Scientist: The target is phosphohistidine phosphatase from Pseudoalteromonas.

Target sequence: MALPEKIVLFRHAEKMTGNNPHLTDKGVKRAKKLAVMLAPYKPTSLFSTRYYRTQQTITPLAEHTKLTVLPYNPRELPAFAETLRSLSGTIVVAGHSNTTPELIALLSGHVTHISETEFDKVFVLTPTKTPNTLHWQLDRLSSN

Starting minibinder: QSFADLLRRRDRFIADMEGPVAEAEAAGGDPAADKKLYREIKRYVKKNRLDFSDDDIQTIFEGAKKGAAGFVDALDDVLAR

Folding the sequences together gives this model.
Amino acid sequence: MALPEKIVLFRHAEKMTGNNPHLTDKGVKRAKKLAVMLAPYKPTSLFSTRYYRTQQTITPLAEHTKLTVLPYNPRELPAFAETLRSLSGTIVVAGHSNTTPELIALLSGHVTHISETEFDKVFVLTPTKTPNTLHWQLDRLSSN
Amino acid sequence: QSFADLLRRRDRFIADMEGPVAEAEAAGGDPAADKKLYREIKRYVKKNRLDFSDDDIQTIFEGAKKGAAGFVDALDDVLAR
Repeated sequence: MALPEKIVLFRHAEKMTGNNPHLTDKGVKRAKKLAVMLAPYKPTSLFSTRYYRTQQTITPLAEHTKLTVLPYNPRELPAFAETLRSLSGTIVVAGHSNTTPELIALLSGHVTHISETEFDKVFVLTPTKTPNTLHWQLDRLSSN
Repeated sequence: QSFADLLRRRDRFIADMEGPVAEAEAAGGDPAADKKLYREIKRYVKKNRLDFSDDDIQTIFEGAKKGAAGFVDALDDVLAR
């Protein structure tokens, strides 16, 4: 089975209030910074939940790479983690302050946290596989 | 609490609000029925110590006025932080 080279994960950028809010102007600028920051990783798969805030955060990268953003269900993270482990290349995942740390824990066992006021944290998981084990190195970046 | 705990509390909230949401939907947008629904949501959130802001509660209420599916959609939006 294939194994990803890297998995990059982040929460959506700054958003407005209300039901299914769009990004603020600040959030749009952060989404563009993410595209610049992550383009050198040469992503091969992009994933987002169905909400405007997550879709809009990954859209500038999707436009730059000409990749389709694939959906995932934030209430089915164990199954999604299994899917991610079966892919090759560099995968980028836009999520939420609660689901992104959970997904990182499911993939790697690392405990992370994103507060409700934080929008700049970017997590990079890099796997090392032996015949009987799979270990993940976690690197922490910022989109500031 | 764990993400699994969050999902269990979500499921319980949906189940416990089934009656109130159905009652408000049957009332067809009557303002008094809508006010009752809002108070029931707010009371439930406080009683069960759910971590929702006033804005979150308003979002959930606006969804719940549309019936069970609207309630669930709005709740899931609020939970996806």

Colleague: All structures and outcomes here are computed predictions, plausible but unconfirmed by measurement.

Scientist: The first step is A80N+R81A, in the binder's terminal loop. What happens?

Colleague: Computed binding stays about level, so the starting design remains the incumbent. N80 keeps alanine's contacts with target Y51, R53 and H96, adds a hydrogen bond to Y51 and reaches P74. A81 keeps its backbone hydrogen bonds to target R11 and H12 but loses N98 and E116. Binder D76 also loses its backbone bond to target Y51 and its packing against R75. Gains and losses may cancel.

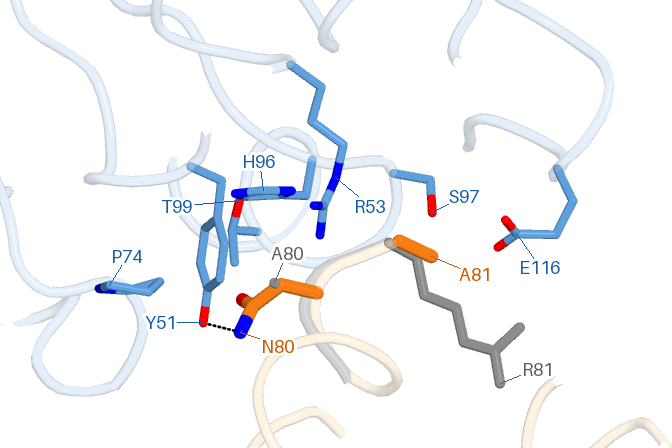
A80N+R81A, with old side chains gray, new ones orange, and target residues including Y51, H96 and E116 blue. Dashes in these pictures mark polar contacts in a single prediction; some don't hold up in repeat predictions, and the text doesn't count them.

Scientist: What about F3M+Y44K, in the binder's first and second helices?

Colleague: Computed binding goes up, and this becomes the incumbent. F3 lies against target L77, T99 and E102, whereas the flexible methionine meets N98 and E102. Binder position 44 has no steady target contact with either side chain. The contacts don't explain the gain, and neither substitution can take the credit alone.

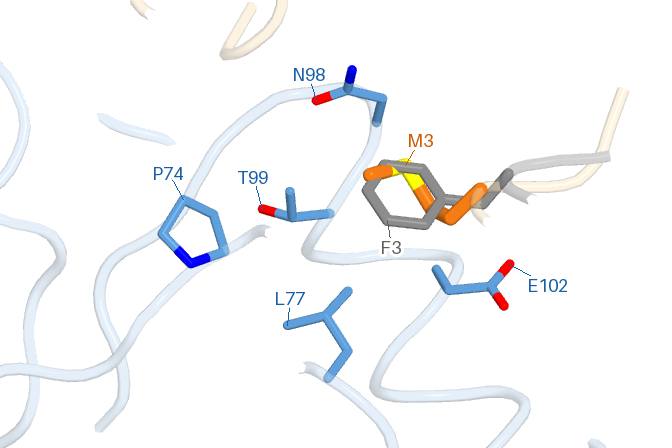
F3M beside target L77, N98, T99 and E102.

Scientist: And D73Q, in the fourth helix?

Colleague: It sends computed binding down sharply. Binder D73 forms a salt bridge with target R50, and with glutamine there the binder cannot be placed reliably. Glutamine can hydrogen bond but has no charge, which suggests that the attraction to the arginine matters.

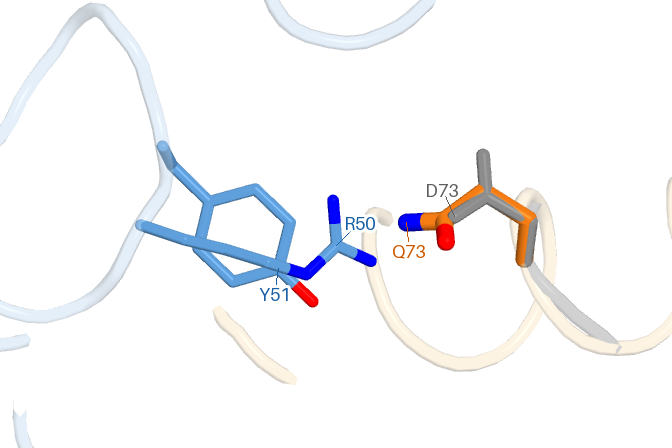
D73Q laid onto the earlier design's pose, near target R50 and Y51.

Scientist: How does D76S+R81K fare, in the fourth helix and terminal loop?

Colleague: Computed binding goes far down, and no dependable bound arrangement emerges. In the incumbent, D76 makes a salt bridge with target R75, while R81 rests against target N98 and E116. Serine removes the negative charge, and lysine stays positive but lacks arginine's broad, flat tip. Either could be responsible.

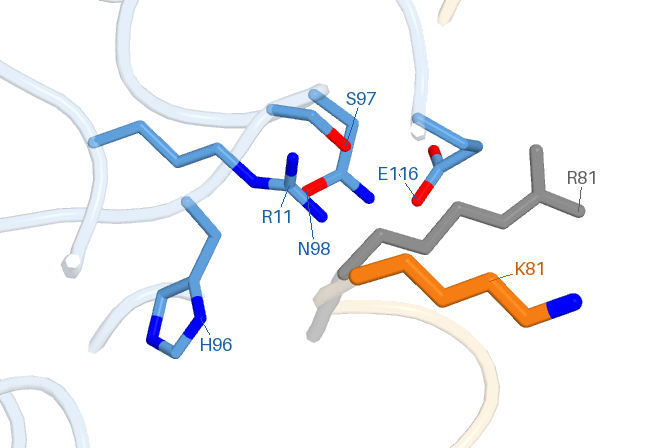
R81K with target R11, H96, N98 and E116.

Scientist: What comes of L7Y+D73W, in the first and fourth helices?

Colleague: Computed binding goes down, so the incumbent stays. Y7 keeps leucine's contact with target R75, and also touches P74 and hydrogen bonds to its backbone. W73 lies against target N20, R50 and Y51, but the salt bridge to R50 is gone. As with D73Q, the lost charge may be the cost, though the tyrosine could contribute.

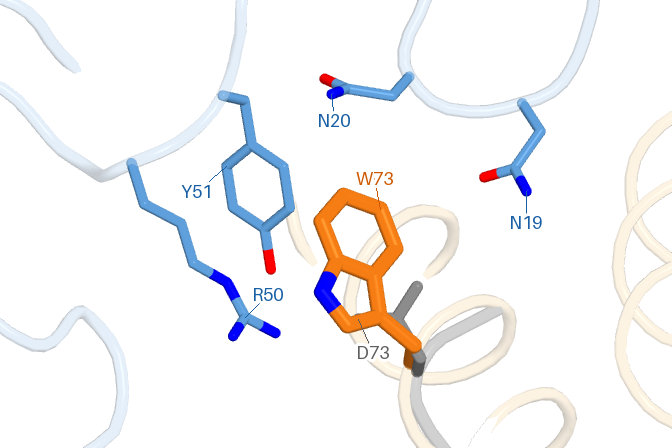
D73W among target N19, N20, R50 and Y51.

Scientist: Suppose the first helix takes M3T+L7Q.

Colleague: Then computed binding goes down a long way. T3 gains a hydrogen bond to target E102 but gives up methionine's contact with N98. Q7 only grazes target R75, where leucine sits snugly. This face of the helix seems to need nonpolar bulk, which can cover even the carbon stems of charged side chains.

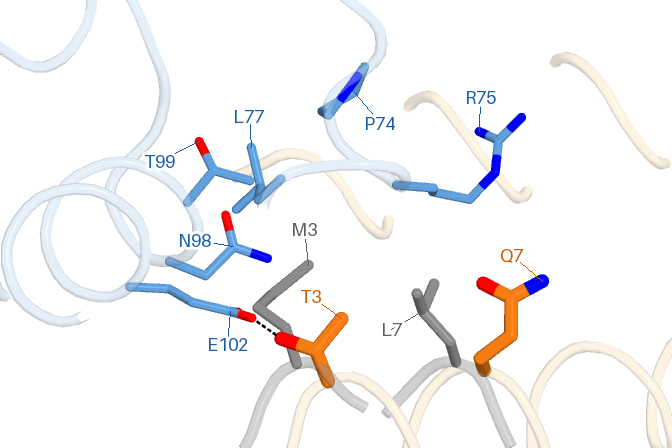
M3T+L7Q facing target R75, N98 and E102.

Scientist: The next step is M3F+D77S, restoring phenylalanine in the first helix and changing the fourth. Which way does it go?

Colleague: Computed binding goes up, and both substitutions are carried forward alongside Y44K. F3 touches target L77 and T99 as well as N98 and E102. Binder S77 gives up aspartate's salt bridge with target R53 and its contact with Y51, but gains a hydrogen bond to N19. It still bonds to the backbone of target N20 and, through its own backbone, to R53. A small hydroxyl may suit that loop, although the broader contact of F3 could also explain the gain.

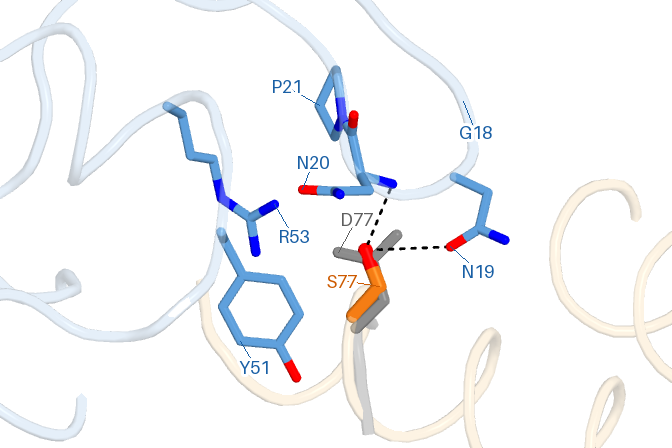
D77S beside target N19, N20, Y51 and R53.

Scientist: What does F3L+A74M do in those same helices?

Colleague: Computed binding goes down steeply, leaving the binder's placement uncertain. Leucine may cover less of the target patch around L77 and T99 than the aromatic ring does. Binder A74 only brushes target N19, and a long methionine might not fit there. The two effects can't be separated.

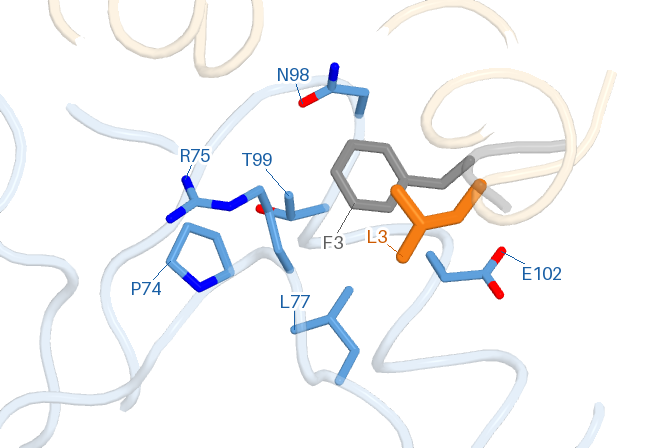
F3L superimposed on the earlier design's pose, with target L77, N98, T99 and E102.

Scientist: And D76N alone, in the fourth helix?

Colleague: Computed binding goes far down, with no trustworthy complex to inspect. Binder D76 lies against target R75, forms a salt bridge with it, and makes a backbone hydrogen bond to Y51. Asparagine is nearly the same shape but neutral, so the charge is probably what this position needs.

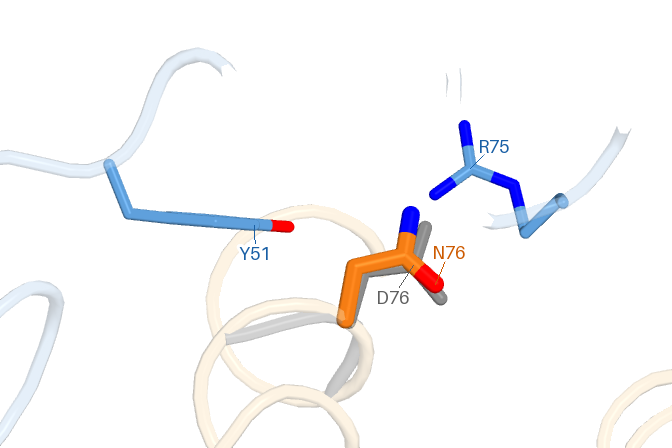
D76N laid onto the earlier design's pose, beside target Y51 and R75.

Scientist: How about L6F+S77T, in the first and fourth helices?

Colleague: That takes computed binding down heavily, and the bound arrangement is unresolved. In the incumbent, L6 has only a glancing contact with target N98, while S77 hydrogen bonds to target N19 and N20. Threonine keeps the hydroxyl, but its extra methyl might crowd that loop. The larger ring at binder position 6 might equally be at fault.

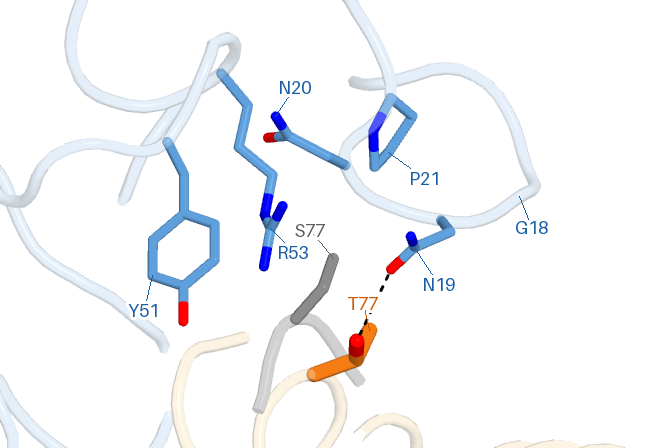
S77T near target N19, N20, P21 and R53.

Scientist: What is the result of F3M+S77A?

Colleague: Computed binding goes down by a wide margin, and the binder finds no convincing position. Alanine cannot make serine's side-chain hydrogen bonds to target N19 and N20, and methionine replaces the ring that reaches target L77 and T99. Since an earlier incumbent carries M3, suspicion falls on the alanine or the combination, but this step doesn't isolate either.

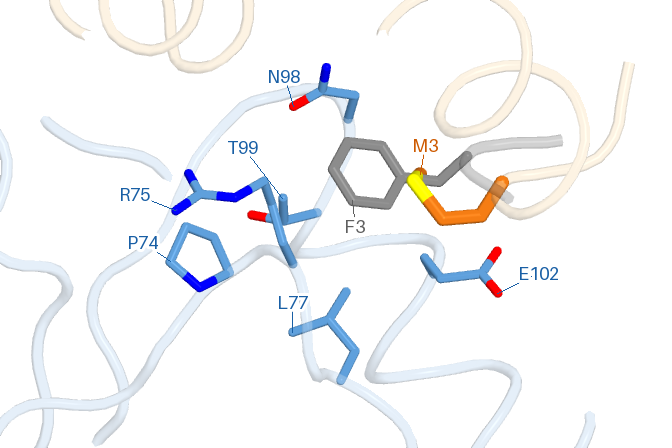
F3M overlaid on the earlier design's pose, with target L77, N98, T99 and E102.

Scientist: And S77H by itself?

Colleague: Computed binding goes down sharply. Histidine hydrogen bonds to target R53 and the backbones of G18 and N20, and presses against N19, N20 and P21, but serine's hydrogen bond to N19 disappears. The contacts alone don't explain so large a drop. Perhaps fitting a ring against this loop costs more than the added interactions return.

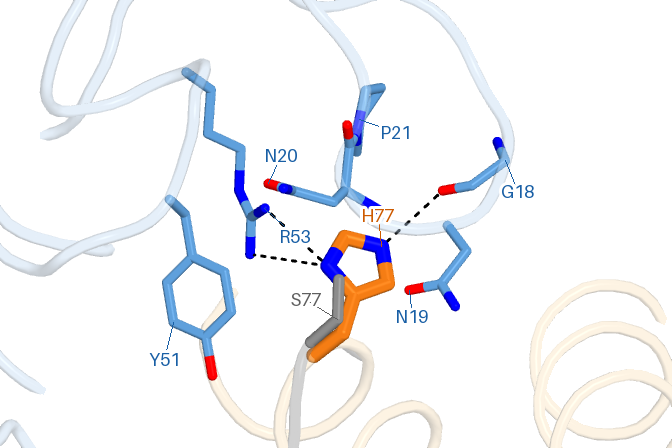
S77H among target G18, N19, N20, P21 and R53.

Scientist: What happens with L7F+A80E, in the first helix and terminal loop?

Colleague: This pair drives computed binding far down and leaves no reliable picture of the complex. Binder L7 ordinarily leans on target R75, and A80 nestles against target Y51 and H96. Glutamate may bring a charge into a sheltered spot without a suitable partner, or phenylalanine may fit poorly beside R75.

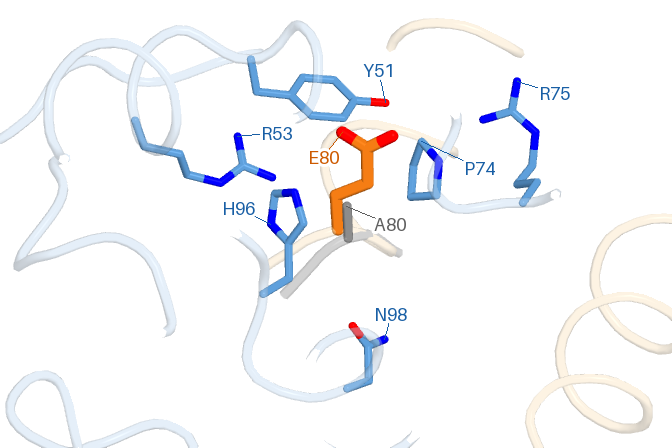
A80E placed on the earlier design's pose, near target Y51, R53 and H96.

Scientist: What about A80P?

Colleague: Computed binding goes down. Proline still touches target Y51 and H96 but loses the backbone hydrogen bond to H96. Elsewhere, binder S77 loses its bonds to target N20 and R53, and binder F3 parts from target L77. Proline restricts the backbone and has no amide hydrogen, so it may reshape the loop and disturb the wider interface.

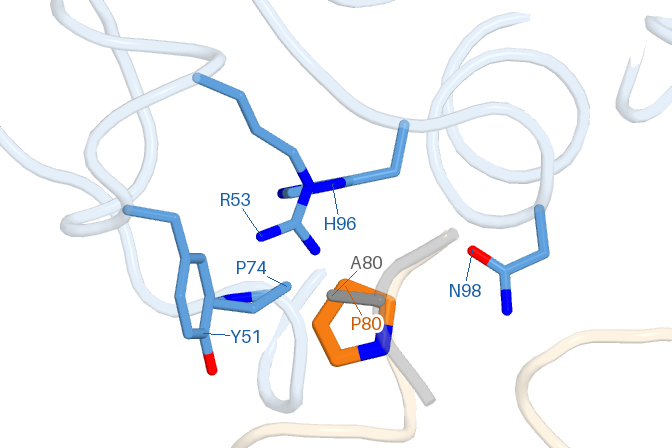
A80P with target Y51, R53 and H96.

Scientist: And A80F?

Colleague: Computed binding goes up, making this the incumbent. Phenylalanine keeps the backbone hydrogen bonds to target R53 and H96 and the contacts with Y51 and H96, while extending to P74, R75 and T99. The ring probably fills space that alanine leaves empty. That apparently outweighs some losses: binder D76 retains only its salt bridge to target R75, and binder R81 no longer rests against target N98, though its backbone still bonds there.

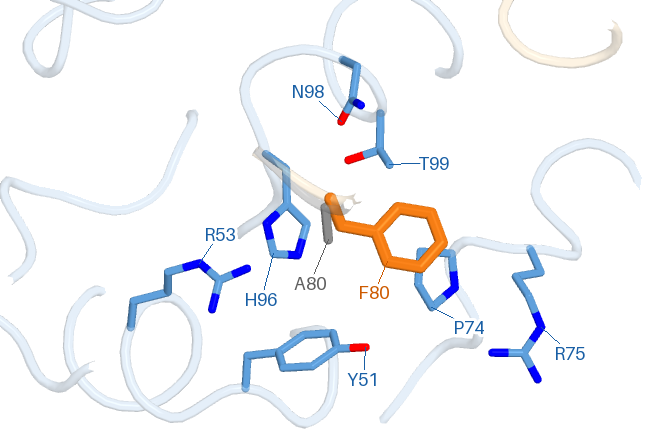
A80F among target Y51, P74, R75, H96 and T99.

Scientist: How does D76Y+R81Y compare, in the fourth helix and terminal loop?

Colleague: Computed binding goes down greatly, and where the binder sits becomes unclear. Tyrosine cannot replace the salt bridge from D76 to target R75, which fits the drops with serine and asparagine there. Replacing R81 also removes a positive charge near target E116 and may add to the loss.

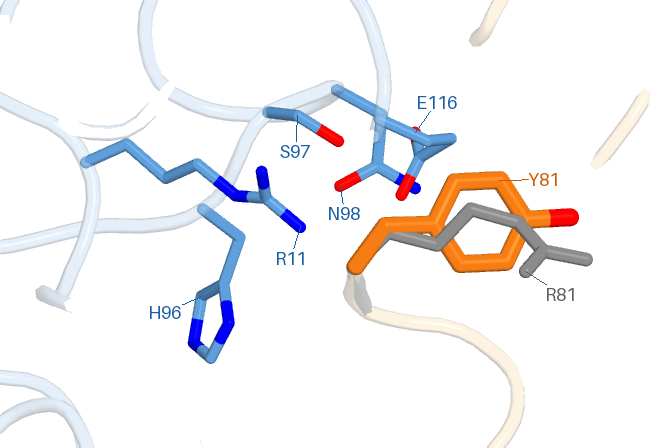
R81Y beside target R11, N98 and E116.

Scientist: What does T59I do, in the third helix?

Colleague: Computed binding is essentially unchanged, so the incumbent keeps T59. Threonine touches target N19, and isoleucine touches both G18 and N19. Both side chains branch close to the backbone, and this contact seems indifferent to the hydroxyl.

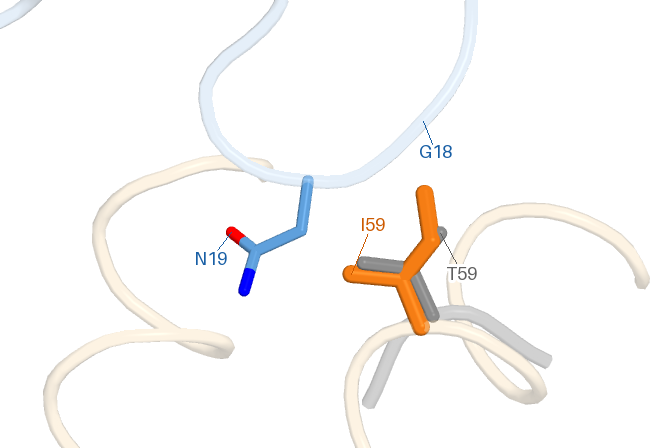
T59I next to target G18 and N19.

Scientist: Which design is best overall?

Colleague: The one carrying Y44K+D77S+A80F, with position 3 back at its original phenylalanine. Its computed binding is far above the starting design's, and its interface is predicted with confidence.

Final sequence: QSFADLLRRRDRFIADMEGPVAEAEAAGGDPAADKKLYREIKRKVKKNRLDFSDDDIQTIFEGAKKGAAGFVDALDSVLFR

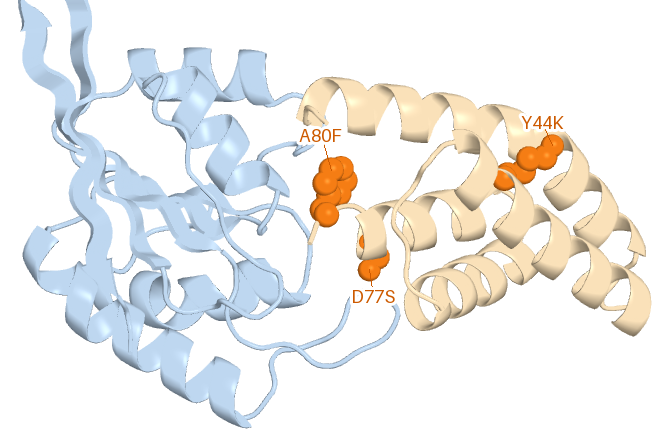
The whole final complex, with the target pale blue, the binder pale orange and the side chains of Y44K+D77S+A80F as orange spheres.

Scientist: So what does this target want from a binder?

Colleague: The predictions favor an interface carried by the binder's fourth helix and terminal loop. They favor negative side chains at D73 and D76, facing target R50 and R75. At binder position 77 they lean toward a small hydrogen-bonding serine beside target N19 and N20, although its benefit appears only together with M3F. The clearest single gain is the aromatic F80, against target Y51, P74, R75, H96 and T99. The backbone of binder residues 79 to 81 should stay able to hydrogen bond with target R11, H12, R53, H96 and N98.

On the first helix, the predictions favor nonpolar side chains, with F3 against target L77, N98, T99 and E102, and L7 against target R75. Methionine at position 3 works in one setting, position 59 accepts threonine or isoleucine, and the contribution of K44 is unresolved.

They argue against neutralizing D73 or D76, putting histidine at 77 or putting proline at 80. With less certainty, because the evidence comes from paired substitutions, they also disfavor polar residues at 3 and 7, threonine or alanine at 77, and glutamate at 80.